# Antibody Fv variants against a DUF4164 domain-containing protein

Target, a DUF4164 domain-containing protein from unclassified Aureimonas: MTTAKNLMNAMDTALDTARAEYRNAVLALATDEERKHEASNRQPANVDSIHHARTRVIALDAAREELARVIEEGASLSSTS

Starting Fv, numbered sequentially along each chain: VH: EVKLVESEGGLVQPGSSMKFSCTASGFTLSVWQMAWVRQVPGKGLEWVANINRDGETIDYLDSLKSRFIISRDNAKNILYLQMSSLKSEDTATYYCARMRSSMNFEYWGQGTTLTVSS VL: DIVMTQSQKFMSTSVGDRVSVTCKASQNIFDFLAWYQQKPGQSPKALIYSADTRLSGVPDRFTGSGSGTDFTLTINNVQSEDLAYFCQQYGSSQWTFGGGTKLEIK

Folding the sequences together gives this model.
């Protein structure tokens, strides 16, 4: 069904975006470490941002798995027509 | 139960072509991203290719890209791997795998062995 | 390509022991790391993804840890059927596996 396909596509896109944001958050920490050698003016790495991004990836992965299961169970339930 | 069954392997000569199919049961293929992974005797596991749910996004191991084609028939619940210009280094056990959210290979088939030798 | 190194190809152990299988990535792969178990004559079985998250049905005697480049699979209460373990990275466009660590059970 087109609606189920669209939901799965949207979920796959959300996961890809969440992974990219997580990678970017970790890379921002690495870049901040490299800048320590330049100036007395330093800003601390945002460890909470990294934890939040990772949590989002895990949550979206779990949600995607549940959506797949619901779609498969819904197809099973329609057999009573 | 999730089940993946690869088609029969074989012994072929270098330069030959071969096509594996993987029949899925216990789940709806069109809901899942799929992959092929091979296990080379004495070496180990090597990712071959993955394919998204509708077949529009495909990734290959770079060294195989010109010779291997992954495809899927969602109406029949079958995944395919077409291999051409086979070389002795393609000798391996080939596994069909169901992917978890474009991350890793959660379910694996039983494997099918290709031997490329003169 | 990102090279995944499992420096111990073989490890001797006994039923009931705790062992740690290590995996090192040649580049930062964040936590995009999975662990697999393989028994002789069988296909691999996924144990862990995201470095530390067990798949459904995997016993809690399997624990994953690490991030960046250094990763560990800890196996508590080793069973007679625990044989080979592989790590796999999915942090780049070219996915790669470690060479594997085989447990030799006494």
């Amino acid at each position: 069904m087109t609606t189920a396909k669209n939901l799965m596509n949207a979920m796959d896109t959300a996961l890809d975006t969440a992974r990219a944001e997580y990678r970017n958050a970790v890379l921002a920490l690495a870049t901040d470490e490299e800048r320590k050698h330049e100036a007395s003016n330093r800003q601390p790495a945002n460890v909470d941002s990294i934890h939040h991004a990772r949590t989002r990836v895990i949550a979206l992965d779990a949600a995607r798995e549940e959506l797949a299961r619901v779609i498969e169970e819904g197809a099973s339930l329609s057999s009573t027509s | 139960e999730v089940k993946l069954v690869e088609s029969e392997g074989g012994l072929v000569q270098p330069g030959s072509s071969m096509k594996f199919s993987c029949t899925a049961s216990g789940f709806t293929l069109s809901v899942w991203q799929m992959a092929w992974v091979r296990q080379v005797p004495g070496k180990g596991l090597e990712w071959v290719a993955n394919i998204n749910r509708d077949g529009e996004t495909i990734d290959y191991l770079d060294s195989l890209k010109s010779r291997f084609i992954i495809s899927r028939d969602n109406a029949k619940n079958i995944l395919y791997l077409q291999m051409s210009s086979l070389k002795s280094e393609d000798t391996a056990t080939y596994y069909c795998a169901r992917m978890r959210s474009s991350m890793n290979f959660e379910y694996w088939g039983q494997g099918t062995t290709l031997t490329v030798s003169s | 390509d990102i090279v995944m190194t499992q420096s111990q190809k073989f490890m001797s152990t006994s039923v009931g022991d705790r062992v740690s299988v290590t995996c090192k990535a040649s580049q930062n792969i964040f936590d995009f790391l999975a662990w697999y178990q393989q028994k002789p004559g069988q296909s691999p079985k996924a144990l862990i993804y995201s470095a530390d998250t067990r798949l459904s049905g995997v016993p809690d005697r399997f624990t994953g840890s690490g991030s960046g480049t250094d990763f560990t699979l800890t196996i508590n209460n080793v069973q007679s059927e625990d044989l080979a373990y592989f790590c796999q990275q999915y942090g780049s466009s070219q996915w790669t596996f470690g060479g594997g660590t085989k447990l030799e059970i006494k």

All structures and binding outcomes here are computed predictions, and none comes from an assay.

## Round 1: VH R100Y

Set against the starting design, the first incumbent, VH R100Y is predicted to bind less well. In CDR-H3, VH Arg100 forms salt bridges with target Asp61 and Glu65. The variant cannot be placed reliably on the target, but losing a positive charge beside these acids is a likely cause.

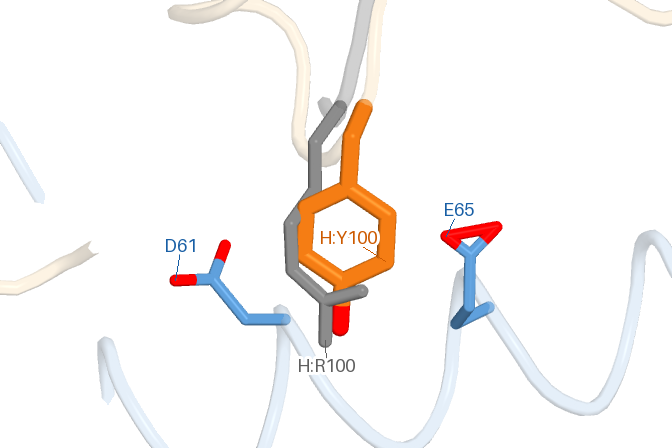
VH R100Y with target Asp61 and Glu65, showing the old side chain in gray, the new in orange and target residues in blue. Dashes in these pictures mark polar contacts in a single prediction; a bond that most other predictions lack is treated as absent in the text.

## Round 2: VH W32Y + VH S101E + VL F30L

Predicted binding after VH W32Y + VH S101E + VL F30L is greatly reduced. In the incumbent, VH Trp32 touches target Glu65, Ala68 and Glu72, VH Ser101 hydrogen-bonds to target Asp61, and VL Phe30 covers target Tyr22, Arg23, Val26 and Leu27. The variant's binding geometry is uncertain. Smaller side chains or a new acid near target Asp61 could be responsible.

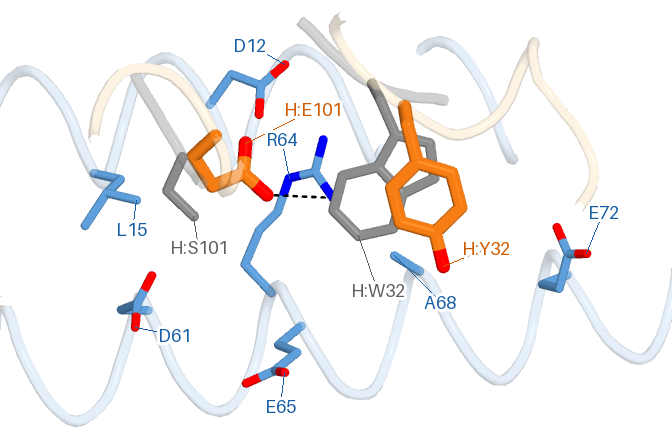
VH S101E and W32Y with target residues including Asp61, Glu65, Ala68 and Glu72.

## Round 3: VH W32R

With VH W32R, recognition of the target is expected to improve. In CDR-H1, tryptophan lies against target Glu65 and Ala68 and hydrogen-bonds to Glu72. Arginine instead forms salt bridges with both glutamates, suggesting that this acidic patch prefers charge to aromatic bulk. Neighboring VH Val31 shifts from target Ala68 to Ile71 and Glu72. The variant becomes the incumbent.

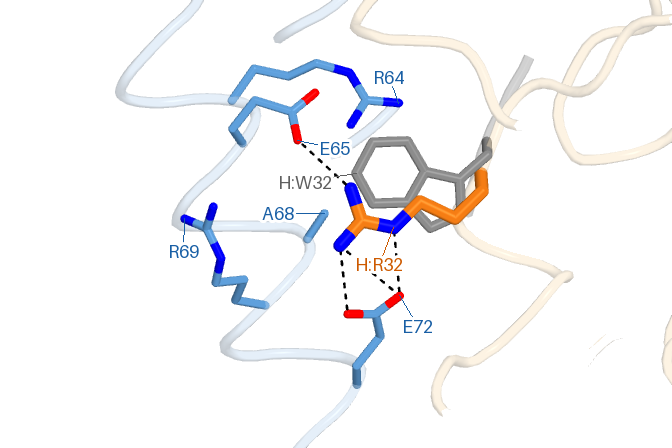
VH W32R with target Arg64, Glu65, Ala68, Arg69 and Glu72.

## Round 4: VH T28I + VL D31T + VL G91D

Predicted affinity after VH T28I + VL D31T + VL G91D stands above the incumbent's. VH Ile28 keeps the backbone hydrogen bond to target Glu72 and adds nonpolar contact with Ala75. VL Thr31 gives up a salt bridge with target Arg54 and hydrogen-bonds to Tyr22. In CDR-L3, where glycine made no stable contact, VL Asp91 gains a salt bridge and a backbone hydrogen bond with target Arg23. The contributions cannot be separated, and all three changes carry forward.

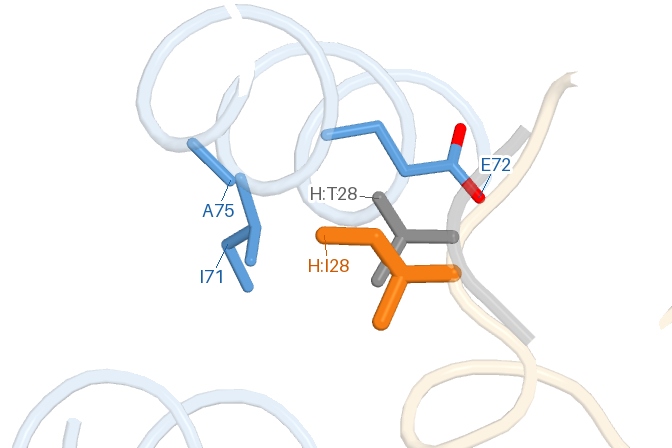
VH T28I with target Ile71, Glu72 and Ala75.

## Round 5: VH R53K + VL T31R + VL S50V

The VH R53K + VL T31R + VL S50V variant is modelled as inferior to the incumbent. In CDR-H2, VH Lys53 preserves arginine's contacts with target Met8, Asn9 and Asp12. VL Arg31, however, brings positive charge near target Arg54, and VL Val50 loses serine's backbone hydrogen bond to that residue. The trouble plausibly lies around target Arg54, and the set is dropped.

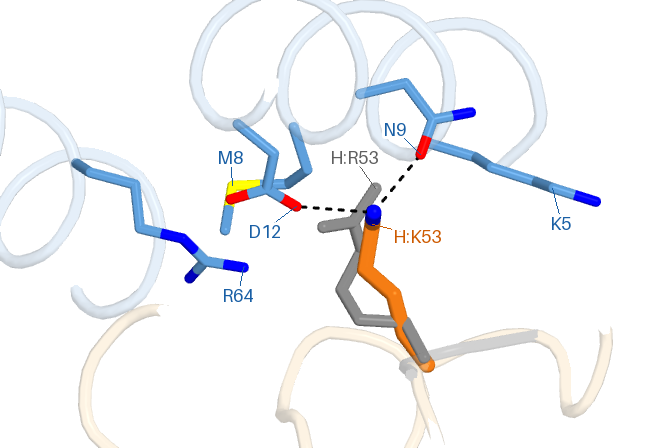
VH R53K with target Met8, Asn9, Asp12 and Arg64.

## Round 6: VL T53L

Computed binding after VL T53L is improved. Threonine at this CDR-L2 position has no lasting contact, whereas leucine reaches target Ile58. VL Ser50 also gains a hydrogen bond to target Arg54, while VH Ser101 and VL Tyr49 lose theirs to target Arg64 and Asp61. The new hydrophobic pairing probably helps, and the change is kept.

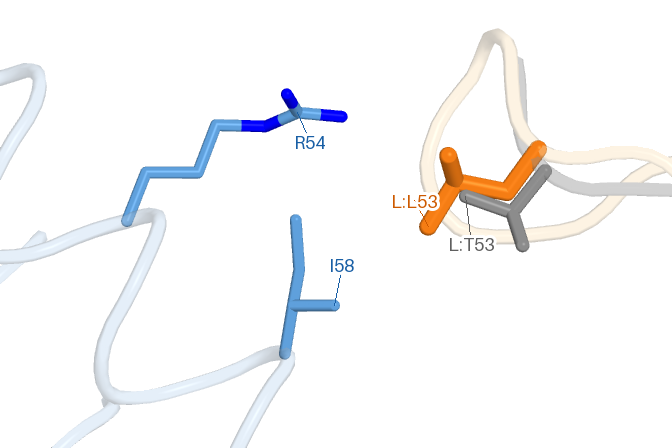
VL T53L with target Arg54 and Ile58.

## Round 7: VH F27D + VH V31G + VL L53N

With VH F27D + VH V31G + VL L53N, recognition is expected to deteriorate sharply. VH Asp27 places an acid near target Glu72, VH Gly31 loses valine's contact with target Ile71 and Glu72, and VL Asn53 only grazes target Ile58. Repulsion and lost nonpolar contact may both contribute, and the incumbent stays.

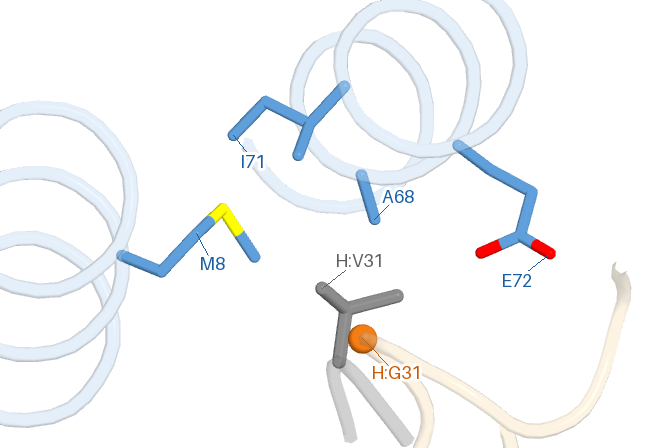
VH V31G with target Met8, Ala68, Ile71 and Glu72.

## Round 8: VH R53K

Predicted affinity after VH R53K alone is level with the incumbent's. Like arginine, lysine touches target Met8, hydrogen-bonds to Asn9 and pairs with Asp12, while remaining near the like-charged Arg64. This points to the VL changes as the likelier problem in round 5. Arginine is retained.

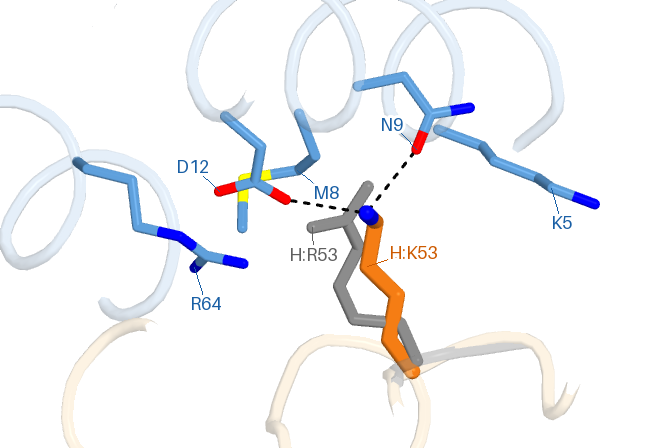
VH R53K with target Met8, Asn9, Asp12 and Arg64.

## Round 9: VH S102T

The VH S102T variant is indistinguishable from the incumbent in predicted binding. Serine at this CDR-H3 position only brushes target Arg19, and threonine makes no persistent contact, so its extra methyl group appears to add little here. The change is not adopted.

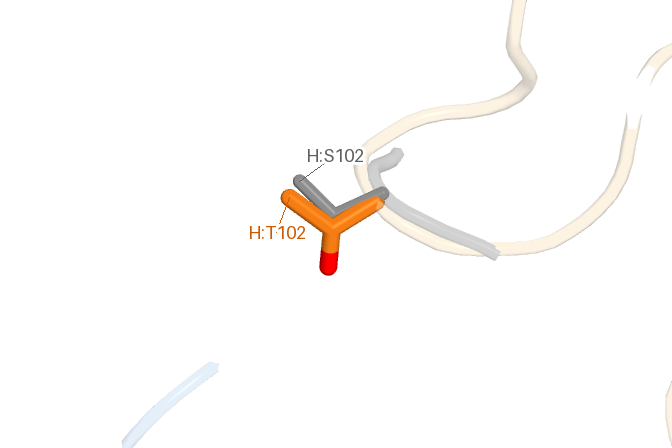
VH S102T, with no target residue close enough to be drawn.

## Round 10: VH R32K + VH R53G + VL F32Y

Modelled binding after VH R32K + VH R53G + VL F32Y is much reduced. VH Lys32 keeps the salt bridge to target Glu65 but loses Glu72 and sits near Arg64. VH Gly53 gives up target Met8, Asn9 and Asp12. VL Tyr32 preserves phenylalanine's contacts and adds a hydrogen bond to the backbone of target Arg19, so the VH changes are the likelier causes. None is kept.

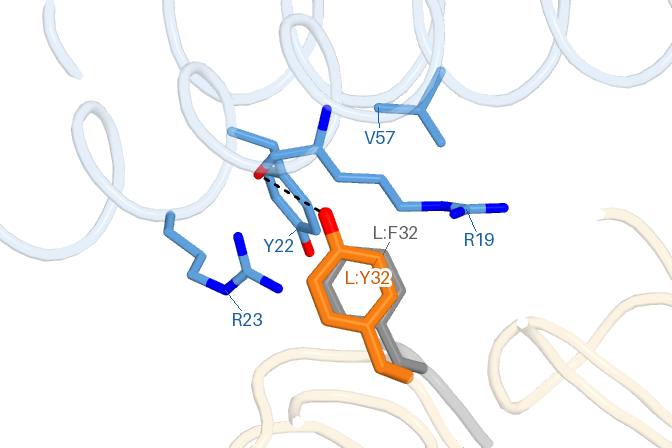
VL F32Y with target Arg19, Tyr22, Arg23 and Val57.

## Round 11: VH F27L

With VH F27L, recognition is expected to continue essentially unaltered. Both side chains make only marginal contact with target Glu72, which suggests that the aromatic ring matters little to the interface. Phenylalanine stays.

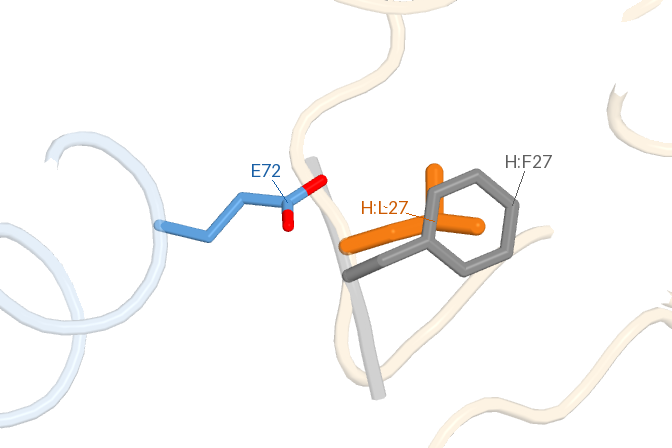
VH F27L with target Glu72.

## Round 12: VH S102Q

Computed affinity after VH S102Q is about level with the incumbent's. Glutamine is longer than serine but finds no stable partner, and only a slight contact with target Arg19 is lost. The incumbent is unchanged.

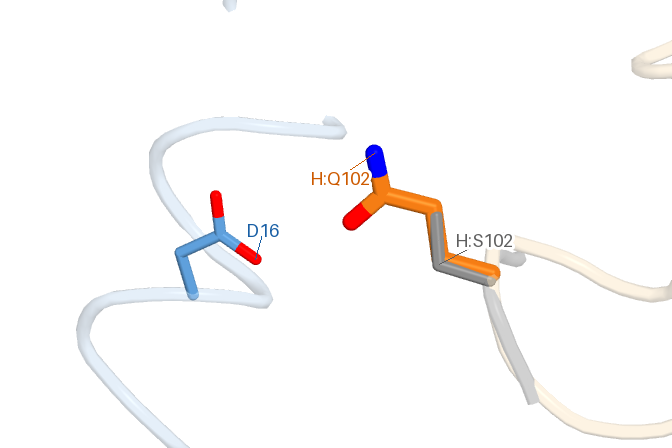
VH S102Q with target Asp16.

## Round 13: VL D52N

The VL D52N variant is predicted to bind about as well as the incumbent. In CDR-L2, a salt bridge with target Arg54 becomes a hydrogen bond, so a neutral polar partner seems sufficient. Aspartate is retained.

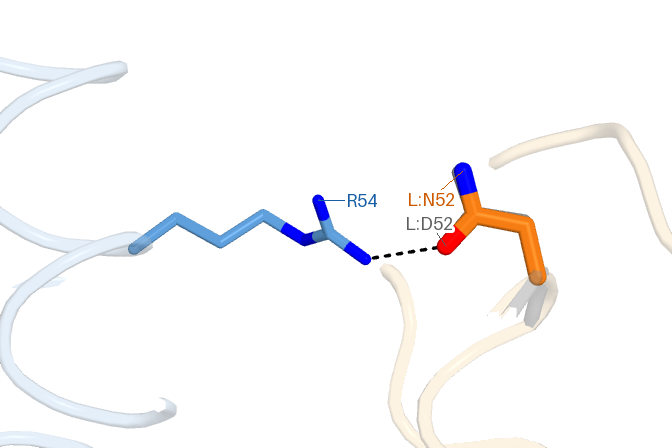
VL D52N with target Arg54.

## Round 14: VL F32N

Predicted binding after VL F32N is reduced. The CDR-L1 phenylalanine rests against target Arg19, Tyr22 and Arg23, whereas asparagine scarcely reaches Arg19. VL Asp91 also loses its backbone hydrogen bond to target Arg23. A broad ring appears to suit these long side chains better than a small amide, and phenylalanine stays.

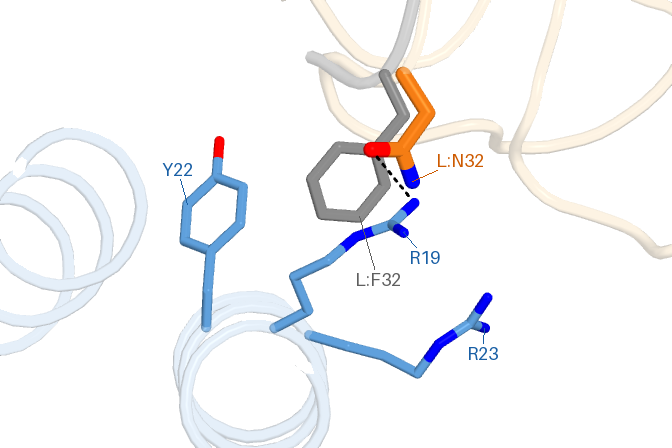
VL F32N with target Arg19, Tyr22 and Arg23.

## Round 15: VH R32K + VL Y49S + VL L53Q

With VH R32K + VL Y49S + VL L53Q, recognition is expected to deteriorate. VH Lys32 again misses target Glu72, and VH Val31 loses target Ile71 and Glu72. In the framework, VL Ser49 gives up only a faint contact with target Asp61, while VL Gln53 still touches target Ile58. Lysine's shorter reach is a plausible but unisolated cause, and the set is dropped.

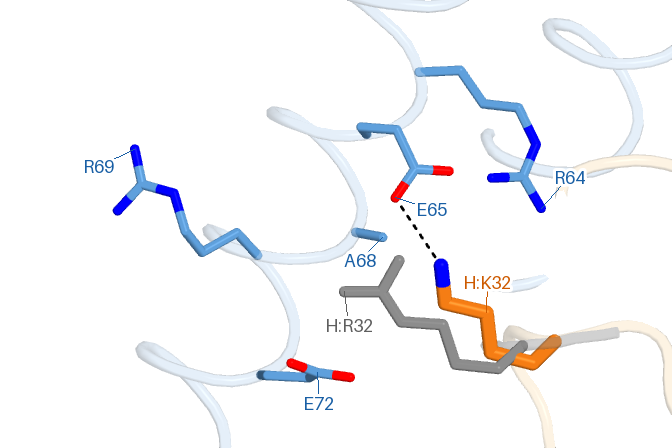
VH R32K with target Arg64, Glu65 and Glu72.

## Round 16: VH R53K + VH S102T + VL Q94P

Predicted affinity after VH R53K + VH S102T + VL Q94P stands above the incumbent's. VH Lys53 keeps target Met8 and Asn9, losing both the Asp12 salt bridge and the proximity to Arg64. VH Thr102 now lies against target Leu15 and Asp61 and makes a backbone hydrogen bond with Arg19.

Neither glutamine nor proline at VL 94 engages the target, and each VH change was neutral alone. Proline may reshape CDR-L3, or the changes may cooperate, but the contacts do not settle this. All three carry forward.

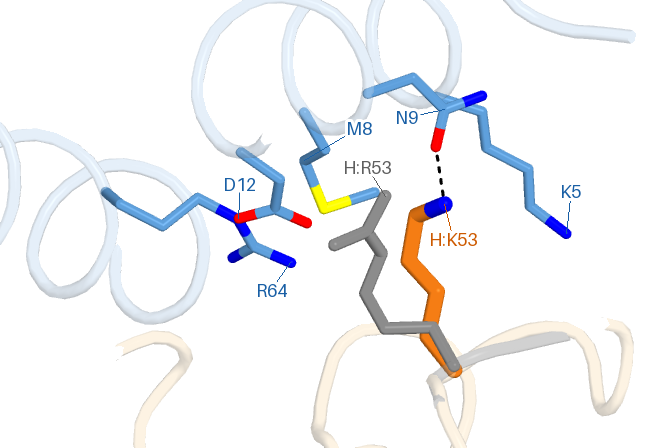
VH R53K with target Met8, Asn9, Asp12 and Arg64.

## Round 17: VH R32E + VL S50V + VL L53F

The VH R32E + VL S50V + VL L53F variant is modelled as far inferior to the incumbent. VH Glu32 pairs with target Arg64 but forfeits the salt bridges to Glu65 and Glu72 and sits near the like-charged Glu65. VL Val50 loses serine's side-chain hydrogen bond to target Arg54, while VL Phe53 still contacts target Ile58. Charge reversal is the likeliest cause, though it is not tested alone. The incumbent stays.

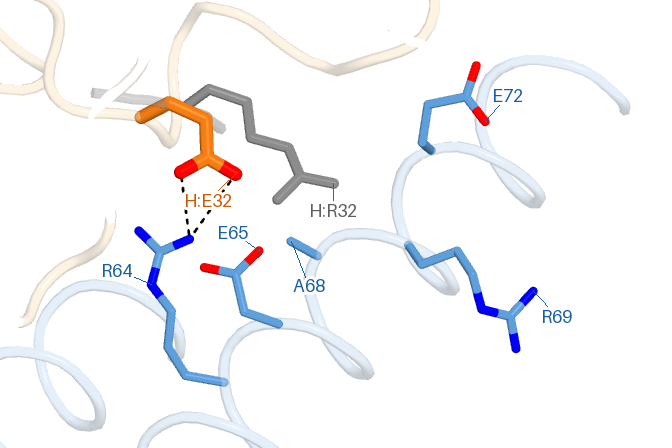
VH R32E with target Arg64, Glu65 and Glu72.

## The best design

The round 16 design is the best overall, with a confidently modelled interface and predicted binding far better than the start's. It carries VH T28I + W32R + R53K + S102T and VL D31T + T53L + G91D + Q94P.

Final Fv: VH: EVKLVESEGGLVQPGSSMKFSCTASGFILSVRQMAWVRQVPGKGLEWVANINKDGETIDYLDSLKSRFIISRDNAKNILYLQMSSLKSEDTATYYCARMRSTMNFEYWGQGTTLTVSS VL: DIVMTQSQKFMSTSVGDRVSVTCKASQNIFTFLAWYQQKPGQSPKALIYSADLRLSGVPDRFTGSGSGTDFTLTINNVQSEDLAYFCQQYDSSPWTFGGGTKLEIK

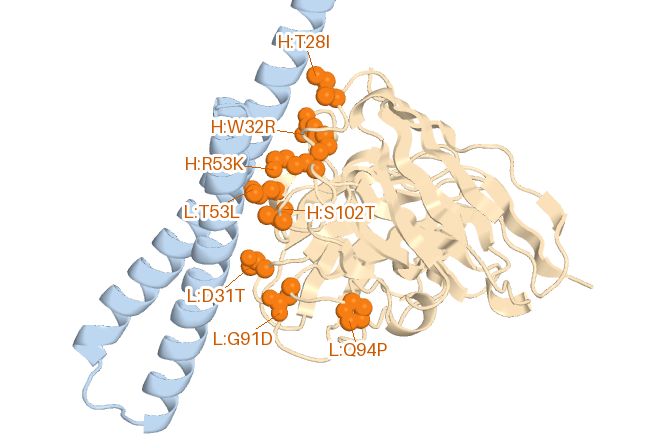
The final complex, with the target in pale blue, the binder in pale orange and side chains that differ from the start as orange spheres.

## What the predictions favor

The predictions favor arginine at VH 32 and VH 100, facing the helical acidic patch of target Asp61, Glu65 and Glu72. They also favor leucine at VL 53 against target Ile58, and an aromatic ring at VL 32 against target Arg19, Tyr22 and Arg23. Single changes support each of these choices.

Grouped changes give less direct support to nonpolar side chains at VH 28 and VH 31 near target Ile71 and Glu72, and to phenylalanine at VL 30 over target Val26 and Leu27. The same holds for aspartate at VL 91 opposite target Arg23, and for VH Thr102 combined with VH Lys53 and VL Pro94. VH 53 accepts arginine or lysine, and target Arg54 appears suited to small polar or acidic partners at VL 31, 50 and 52.

Designs predicted to bind less well lose the arginines at VH 32 or VH 100, bring like charges near the target's acidic patch or Arg54, or shrink side chains that cover its nonpolar surface.